Biochemist: The target is a MutT/NUDIX family NTP pyrophosphohydrolase from Rhizobium, possibly a single domain of it. Its sequence is: MHGQAADQVGAICFRVNPDGILEVLLITTRETHRWTIPKGWPIKGLRPHEVAEREAWEEGGIKGKGKKKPYGYYTYLKRLEDNRSIQCVVEVHLLKVKKVRFTFPECRERVLIWLPPTEASSLVPEWELKSLISELHAKFSSGETGK

The starting design is a 64-residue minibinder: MELLAIHAKRIGSILIYSLKLKDPSGRIRKAELIVNGDDPEMMEVAKEVREELDRKFGITFAEV

A model of the two together, with the target as the first chain:
């Protein structure tokens, strides 16, 4: 019963290539082609991490496992049809990528990019989202050294 | 900047541009850009994106 928690759910989809390089997925918005993460409105009957998985699949072709615990939150300004703007709060879940598909529901409407967190952080406009992406590097570095 | 790998590939209608660089500090920089190559509007968006990445990061993708 926390109606102030979030309006939408988003996914930071991450992967590590064989060279040990951490990458995250960004996608373009449909109308203005700005960089963001996969995100969408709550879905009846789905828990937040399941919404994150659904949106990652529909918007980015990602099959993976969403972490149940929220990773963090960010706010963006959403322009409405009547020329008003509202703040929209996004609850962010980490999603560990298992498989990437290049044919997916929105593949004709999105440009996708995989980038390390530092570069990805510089492309998104929201300060909180920049911080969430940048902090992923620190969480992952302790597990990535192999020695 | 040292270019380590550059590749462009098509899978059906999808174009995939890949790049791996080593910057002067020894840090690996990598990008993979994916777009629907059969949609002229999306190809125009992808061109703008490649230009932005070149300006911001010095990332130049191969042509397909």
């Amino acid at each position: 019963m926390h109606g102030q928690a979030a309006d939408q759910v988003g996914a930071i989809c991450f992967r590590v290539n064989p060279d040990g390089i951490l990458e995250v997925l960004l996608i373009t918005t449909r109308e203005t082609h700005r960089w963001t993460i996969p995100k969408g409105w709550p879905i009846k009957g789905l828990r937040p991490h399941e919404v994150a998985e659904r949106e990652a699949w529909e918007e980015g072709g990602i099959k993976g496992k969403g972490k149940k615990k929220p990773y963090g939150y960010y706010t963006y300004l959403k322009r409405l049809e009547d020329n008003r703007s509202i703040q929209c709060v996004v609850e962010v879940h980490l999603l560990k990528v298992k498989k990437v598909r290049f044919t997916f529901p929105e593949c004709r409407e999105r440009v996708l990019i995989w980038l390390p967190p530092t570069e990805a952080s510089s492309l998104v406009p929201e300060w909180e989202l920049k911080s969430l992406i940048s902090e992923l590097h620190a969480k992952f570095s302790s597990g990535e050294t192999g020695k | 900047m040292e270019l380590l790998a550059i590749h462009a590939k098509r899978i059906g209608s999808i174009l995939i541009y890949s790049l791996k660089l080593k910057d002067p500090s020894g840090r690996i920089r990598k990008a993979e850009l994916i777009v629907n190559g059969d949609d002229p509007e999306m190809m125009e968006v992808a061109k703008e994106v490649r230009e932005e990445l070149d300006r911001k990061f010095g990332i130049t993708f191969a042509e397909v």

Where do the two meet?

Structural biologist: The structures and the changes in binding are all predicted, not measured. The binder's third strand pairs with a target strand through backbone hydrogen bonds, from binder Glu32 and Ile34 to target Trp114 and Leu112. Binder Ile11, Ile14, Ile16 and Ile34 gather around Phe102 in a target loop. The binder's helix lies across target His33, Trp35, Val111, Ile113 and Leu123, while charged binder side chains meet target Arg15, Asp19, Glu23 and Glu119.

Biochemist: Call the best design so far the reference, with every substitution made on that binder. Would the p.Asp38Ala variant be a stronger or a weaker candidate for binding?

Structural biologist: Stronger, the prediction suggests, so it becomes the reference. Position 38 sits in a binder loop, and neither aspartate nor alanine keeps a lasting contact with the target. The substitution removes a negative charge, but the contacts do not explain the gain.

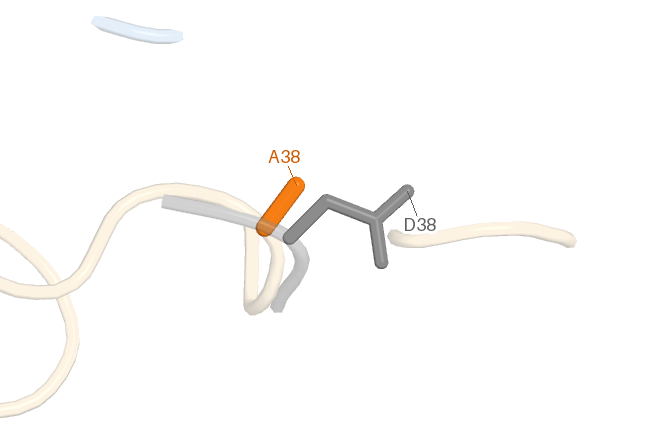
The p.Asp38Ala site, with the old side chain gray and the new one orange; target residues, blue in close-ups, are too distant to appear here. Throughout, dashed lines are the polar contacts of just the one model drawn; the text counts only contacts that most of the models share.

Biochemist: Is p.Val45Ser likely to strengthen binding?

Structural biologist: No, it is predicted to weaken it greatly, so valine stays. From the binder's helix, Val45 rests against target His33 and Val111. Serine still touches His33 and adds a hydrogen bond to it, but loses Val111, as does binder Val35. The polar bond is apparently poor compensation for the nonpolar packing.

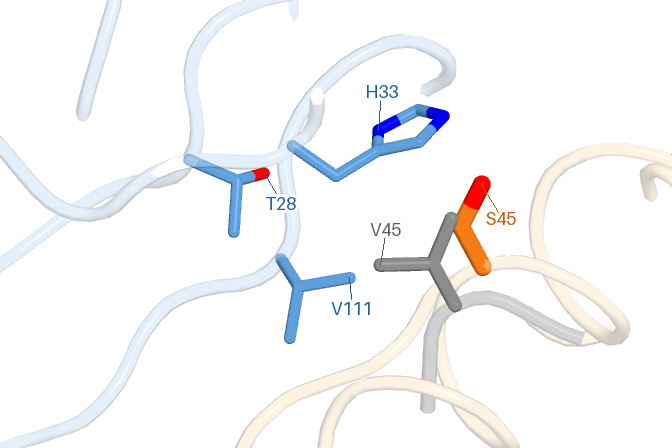
The p.Val45Ser substitution beside target Thr28, His33 and Val111.

Biochemist: Judge the variant combining p.Glu52Val and p.Phe57Tyr: does binding drop?

Structural biologist: Yes, predicted binding drops sharply, and neither is kept. In the reference helix, Glu52 hydrogen-bonds to target Trp35, and Phe57 lies against target Glu119 and Leu123. The variant cannot be placed reliably on the target, so its contacts are unknown. Valine's side chain cannot make that hydrogen bond, but either substitution could be responsible.

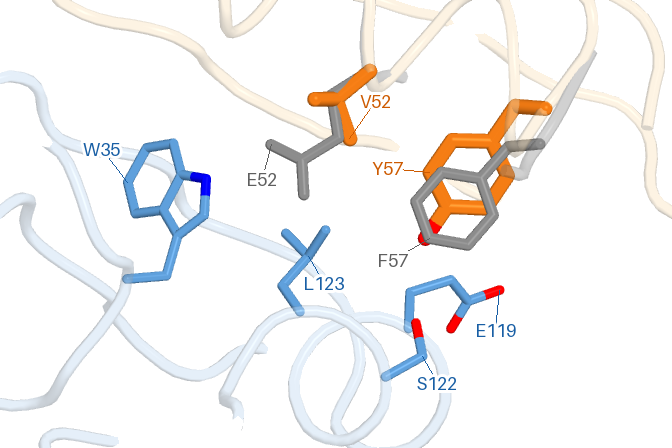
The p.Glu52Val and p.Phe57Tyr substitutions with target Trp35, Glu119, Ser122 and Leu123.

Biochemist: True or false: relative to the reference, p.Arg29Pro with p.Asn36Asp would favor binding.

Structural biologist: False; the pair is predicted to disfavor it, and the reference stands. Both lie in the binder's third strand. Asp36 adds a salt bridge to target Arg108, which asparagine already touches. Pro29 exchanges arginine's salt bridge to target Glu119 for contact with target Pro116. Proline also constrains the backbone and may suit the strand poorly, though this variant does not separate the two effects.

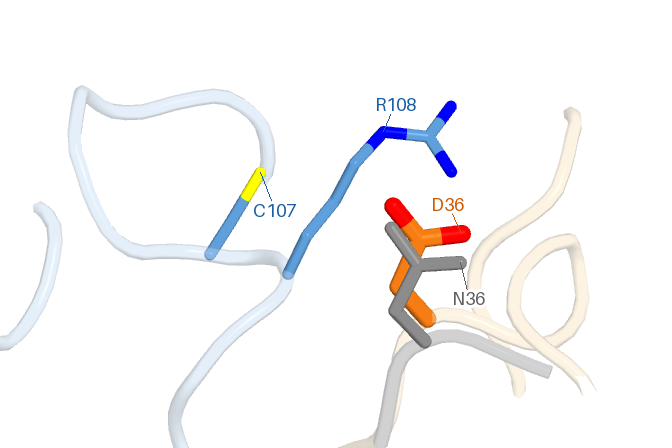
The p.Asn36Asp substitution near target Cys107 and Arg108.

Biochemist: Briefly, what is the expected effect of p.Ile14Tyr with p.Ile28Gly?

Structural biologist: They are expected to diminish binding, so both isoleucines remain. On the binder's second strand, Tyr14 keeps contact with target Phe102, hydrogen-bonds to its backbone and reaches target Cys107. Binder position 28 only grazes target Ile21, before and after. These contacts do not account for the loss; glycine might loosen the third strand, or tyrosine might be too bulky.

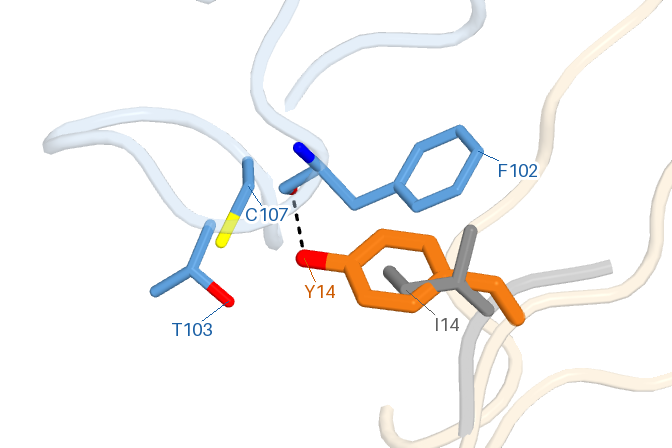
The p.Ile14Tyr substitution with target Phe102, Thr103 and Cys107.

Biochemist: Does p.Val49Ile confer improved recognition of the target?

Structural biologist: Yes, predicted recognition improves, and this is the new reference. Val49, in the binder's helix, touches target Trp35. Isoleucine preserves that contact and extends to target Val111. Its extra carbon probably fills space between the two nonpolar side chains.

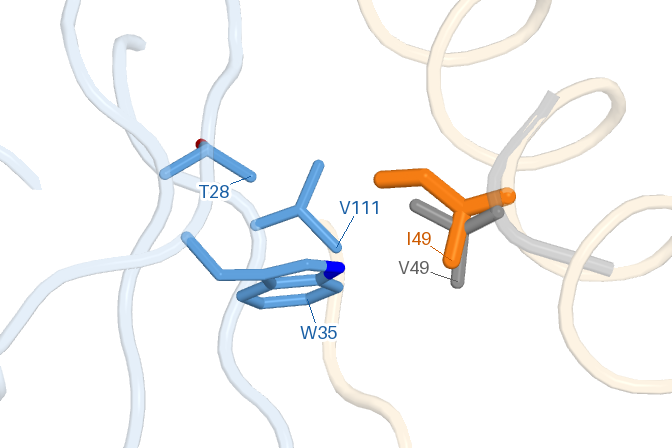
The p.Val49Ile substitution among target Thr28, Trp35 and Val111.

Biochemist: Would p.Arg29Leu make a stronger or a weaker candidate?

Structural biologist: Neither; it seems equivalent in the prediction, so arginine stays. Leucine gives up the salt bridge to target Glu119 but lies against that residue and target Pro116. Nearby contacts rearrange: binder Lys30 switches from target Glu23 to Asp19, which binder Lys20 releases, and binder Ala31 meets target Leu115. The salt bridge at position 29 therefore looks replaceable.

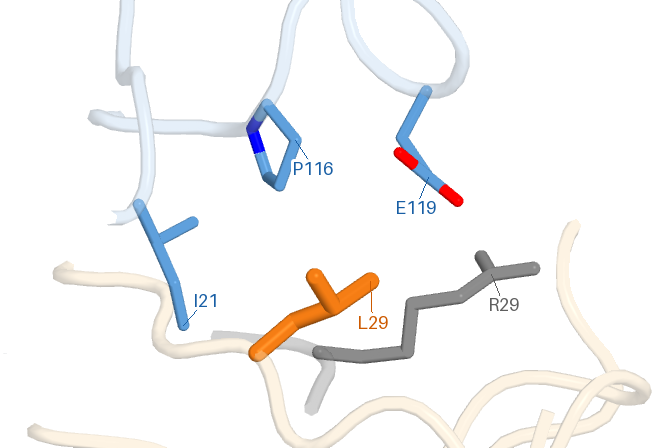
The p.Arg29Leu substitution beside target Ile21, Pro116 and Glu119.

Biochemist: Is p.Ile14Leu together with p.Ile34Leu likely to strengthen binding?

Structural biologist: No, predicted binding is much weaker, and both are discarded. Both leucines still touch target Phe102, and binder Leu34 retains the packing and backbone hydrogen bond with target Leu112. Only binder Val35's contact with target Val111 disappears, which hardly explains so large a loss. Isoleucine branches at its beta carbon and favors strands more than leucine does, so the binder's sheet may suffer.

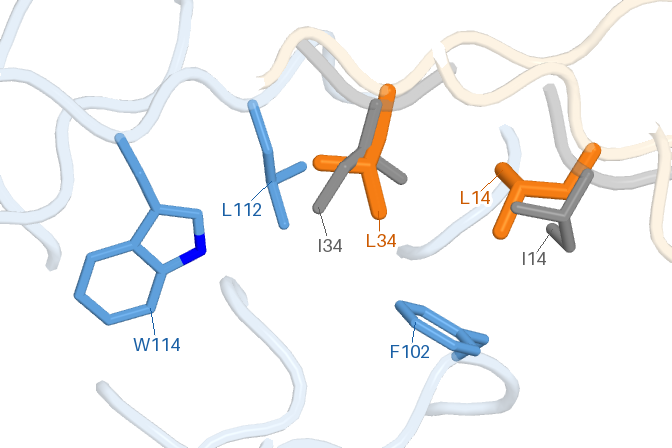
The p.Ile14Leu and p.Ile34Leu substitutions with target Phe102, Leu112 and Trp114.

Biochemist: Judge p.Ile28Leu with p.Asn36Glu: does binding drop?

Structural biologist: No, predicted binding holds steady, and the reference is unchanged. Binder Glu36 gains a salt bridge to target Arg108, while Leu28 makes less contact with target Ile21 than isoleucine does. Among other shifts, binder Lys20 and Lys30 lose their salt bridges, and binder Glu52 gains a hydrogen bond to target Trp35. Gains and losses may cancel.

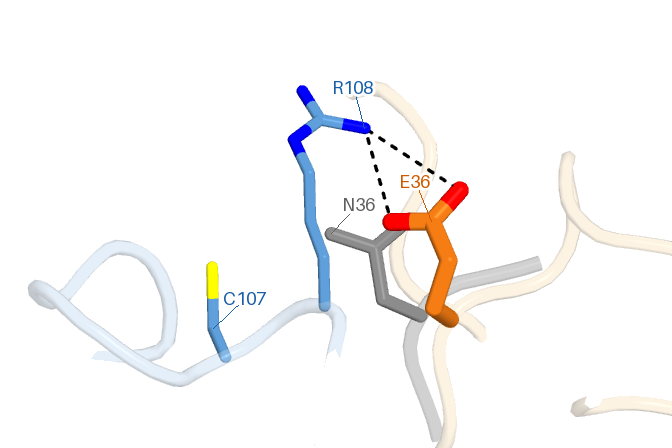
The p.Asn36Glu substitution near target Cys107 and Arg108.

Biochemist: True or false: p.Ile14Val with p.Met42Arg would favor binding.

Structural biologist: False; the prediction strongly disfavors them, and neither carries forward. Binder Val14 still touches target Phe102. In the binder's helix, Met42 lies along target Glu109 and Arg110; arginine keeps Glu109, loses Arg110 and hydrogen-bonds to the backbone of target Arg108. A positive charge may be unwelcome beside that loop's arginines, although the smaller residue at 14 could also contribute.

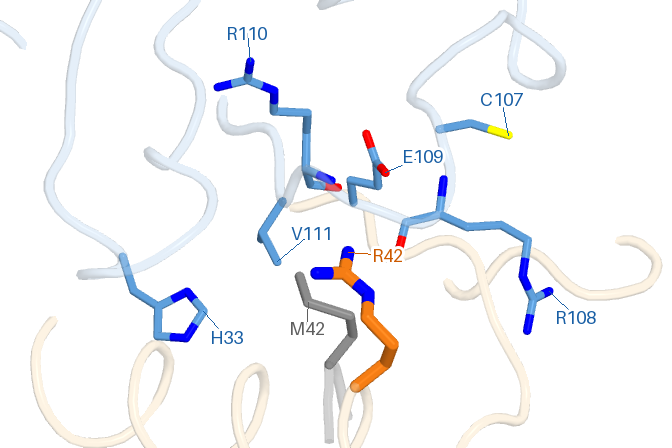
The p.Met42Arg substitution with target His33 and the stretch from Cys107 to Val111.

Biochemist: What is the expected effect of p.Ile28Lys?

Structural biologist: It is expected to diminish binding greatly, so isoleucine stays. Binder Ile28 sits against target Ile21, which lysine merely brushes, and a charged group is plausibly a poor partner for that nonpolar side chain. Binder Lys20 and Lys30 also lose their salt bridges, but that happens without penalty in the variant containing Leu28, so it is an unconvincing explanation.

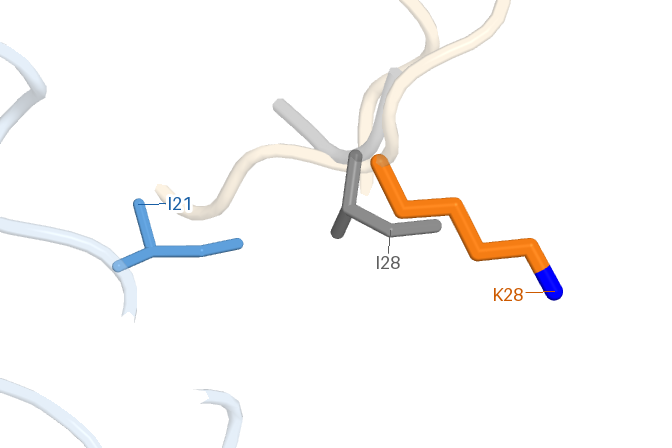
The p.Ile28Lys substitution beside target Ile21.

Biochemist: Does p.Ile34Val with p.Phe57Tyr improve recognition?

Structural biologist: Yes, modelled recognition improves, and both enter the reference. Binder Val34 keeps target Phe102 and the backbone bond to target Leu112, while giving up packing against Leu112. Binder Tyr57 stays on target Leu123 and trades Glu119 for Ser122. Binder Ile11 and Lys56 also lose contacts, so the gain has no obvious source, and neither substitution can take sole credit. Valine does preserve the beta branching that suits a strand.

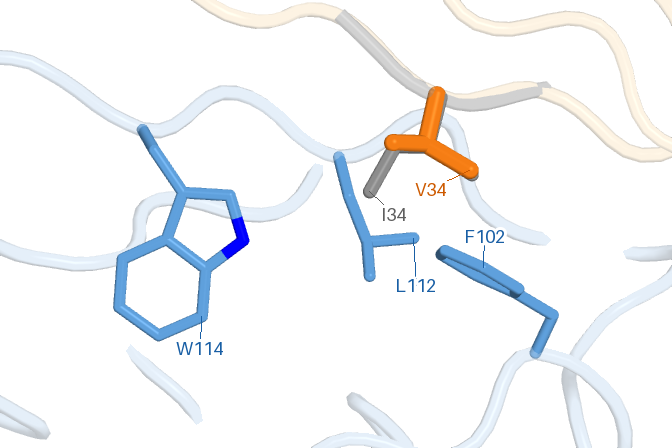
The p.Ile34Val substitution among target Phe102, Leu112 and Trp114.

Biochemist: Would p.Ile14Tyr with p.Lys20Tyr give a stronger or a weaker candidate?

Structural biologist: Far weaker, by prediction, so the reference holds. On its second strand, Ile14 touches target Phe102 and Lys20 forms a salt bridge with target Asp19. Tyrosine cannot supply that charge, and two added rings might crowd the strand. No dependable arrangement of the complex emerges, so this remains conjecture.

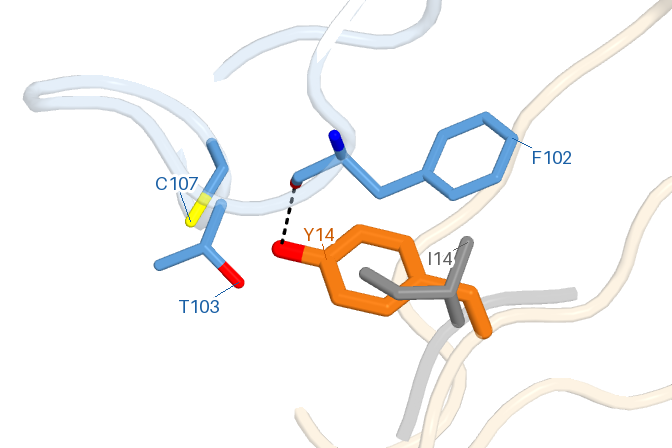
The p.Ile14Tyr substitution near target Phe102, Thr103 and Cys107.

Biochemist: Is p.Lys30Thr likely to strengthen binding?

Structural biologist: Yes, that is the prediction, and threonine joins the reference. On the binder's third strand, Lys30 forms a salt bridge with target Glu23 but brings its positive charge close to target Arg15. Threonine instead hydrogen-bonds to target Asn17 and Glu23. A short, neutral side chain probably satisfies this mixed polar patch without the repulsion.

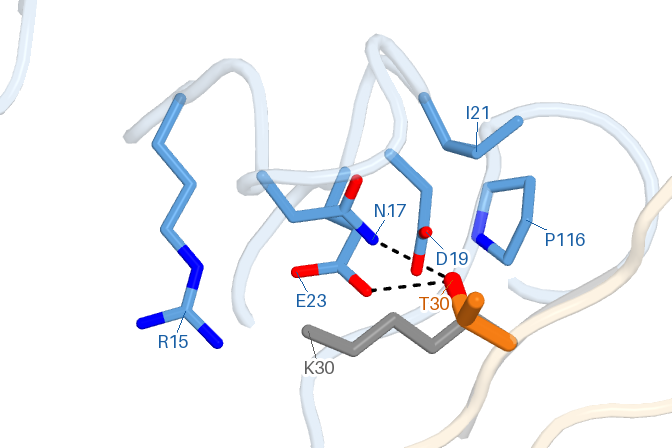
The p.Lys30Thr substitution with target residues including Arg15, Asn17 and Glu23.

Biochemist: Judge the p.Leu33Ala variant: does binding drop?

Structural biologist: Yes, computed binding drops steeply, so leucine is retained. From the binder's pairing strand, Leu33 nestles against target Trp35, Val111 and Ile113. Alanine scarcely reaches target Leu112 and Ile113, and binder Tyr57 loses target Ser122 and Leu123. Shortening the side chain likely leaves a hollow and unsettles the helix's packing.

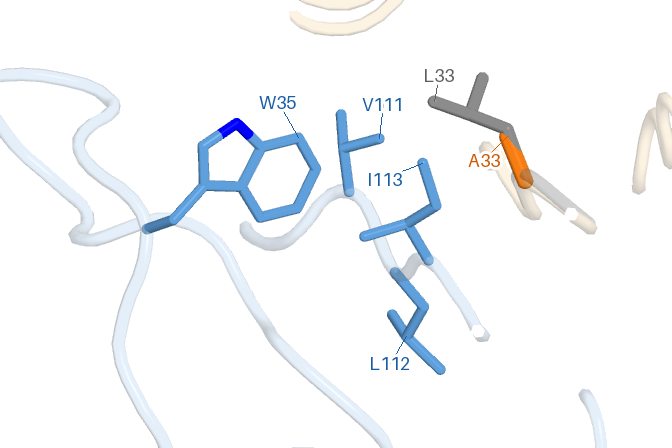
The p.Leu33Ala substitution among target Trp35, Val111, Leu112 and Ile113.

Biochemist: True or false: p.Asn36Asp on its own would favor binding.

Structural biologist: False; predicted binding is essentially unaffected, and asparagine stays. Aspartate keeps the contact with target Arg108 and adds a salt bridge, whose benefit may be offset by the cost of stripping water from the charges. This points toward Pro29 as the liability in the earlier pairing, although the reference differs now.

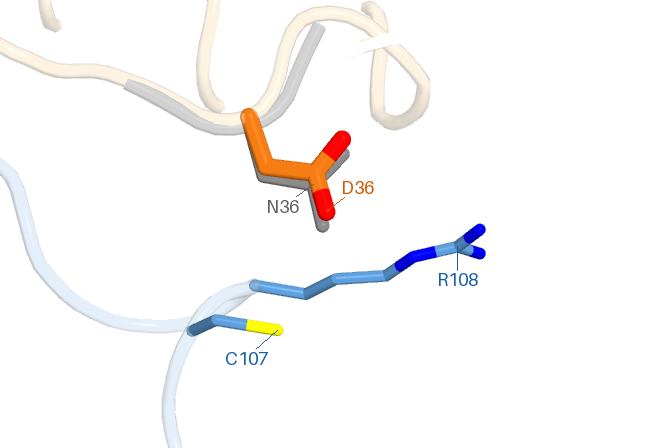
The p.Asn36Asp substitution beside target Cys107 and Arg108.

Biochemist: In short, what effect is expected from p.Glu32Met?

Structural biologist: A large loss of binding is expected, so glutamate remains. Methionine preserves the backbone bond and packing with target Trp114, and even reaches target Phe102. However, the salt bridge to target Arg15 disappears, and binder Leu53 and Tyr57 lose target Leu123. The charge pair appears to anchor the strand in a way that extra nonpolar contact cannot.

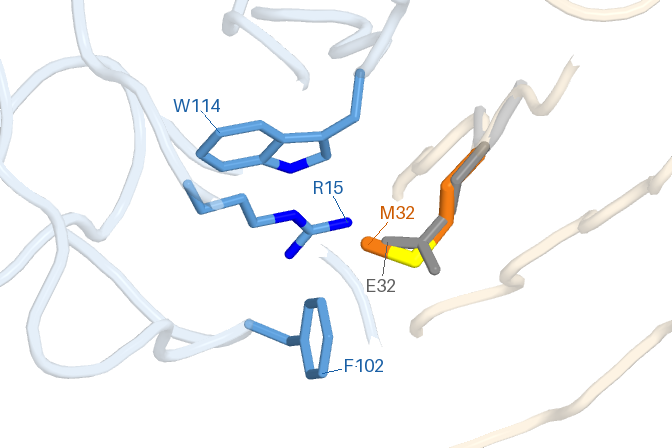
The p.Glu32Met substitution with target Arg15, Phe102 and Trp114.

Biochemist: Does p.Thr30Arg confer improved recognition?

Structural biologist: No, predicted recognition worsens greatly, and threonine stays. Arginine replaces the hydrogen bonds to target Asn17 and Glu23 with packing against both and a salt bridge to Glu23. Like lysine, it puts positive charge near target Arg15, supporting the inference that a long, cationic side chain costs more here than its salt bridge returns.

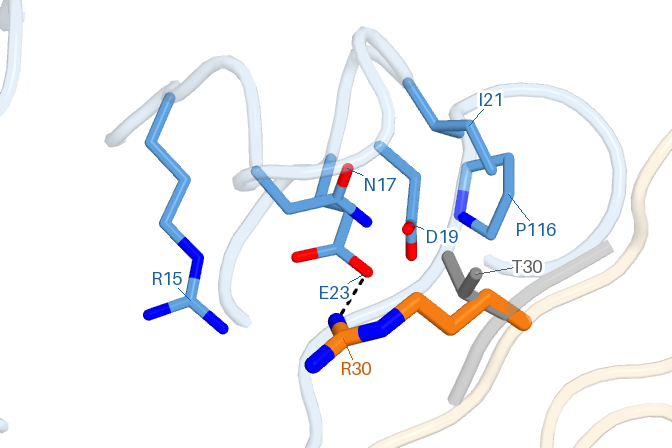
The p.Thr30Arg substitution with target residues including Arg15, Asn17 and Glu23.

Biochemist: Would p.Ile49Leu with p.Tyr57Trp be a stronger or a weaker candidate?

Structural biologist: Stronger, according to the prediction, and both are adopted. Binder Leu49 holds target Trp35 and Val111, as isoleucine does. Binder Trp57 lies against target Leu115 and Glu119, whereas tyrosine meets Ser122 and Leu123. Among other changes, binder Ala46 gains target Val111 and binder Arg29 gains target Pro116. The helix may seat more snugly, but the two contributions cannot be separated.

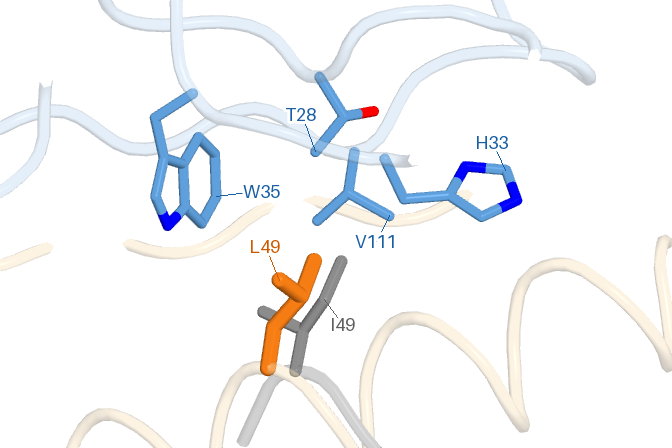
The p.Ile49Leu substitution among target Thr28, His33, Trp35 and Val111.

Biochemist: Which design is best overall?

Structural biologist: That last variant, which differs from the start by p.Lys30Thr, p.Ile34Val, p.Asp38Ala, p.Val49Leu and p.Phe57Trp. Its predicted binding is far better than the starting design's, and its interface is modelled with confidence. Its sequence is: MELLAIHAKRIGSILIYSLKLKDPSGRIRTAELVVNGADPEMMEVAKELREELDRKWGITFAEV

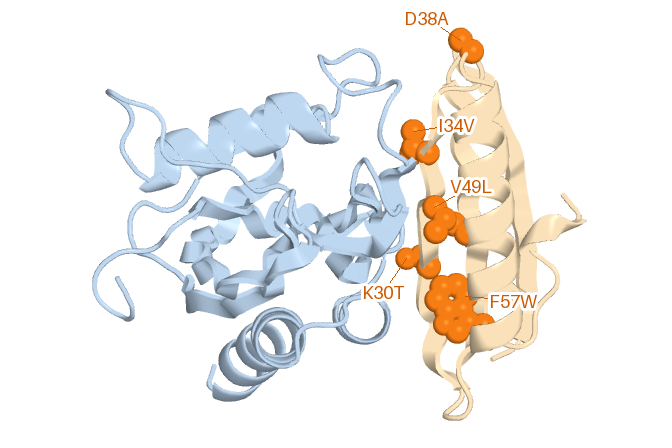
The whole final complex, with the target pale blue, the binder pale orange and the side chains that differ from the start as orange spheres.

Biochemist: What does this target want from a binder?

Structural biologist: The predictions favor a strand paired with target Leu112 and Trp114. Along it, they favor binder Glu32 opposite target Arg15, a substantial nonpolar residue such as Leu33 against target Val111, and a short, neutral Thr30 bonding to target Asn17 and Glu23. Around target Phe102, they prefer binder Ile14 and a beta-branched residue at 34, though that evidence comes entirely from paired substitutions.

On the binder's helix, they favor nonpolar side chains: Val45 against target His33, and isoleucine or leucine at 49 spanning target Trp35 and Val111. Paired substitutions also suggest keeping methionine at 42 and using a large aromatic at 57.

They disfavor positive charge at binder positions 28 and 30, and possibly 42, along with shrinking 33, putting serine at 45 or removing the acid at 32. Proline and glycine in the pairing strand are suspect. An added salt bridge to target Arg108 brings no predicted gain, so the predictions favor judging each charge pair by its surroundings.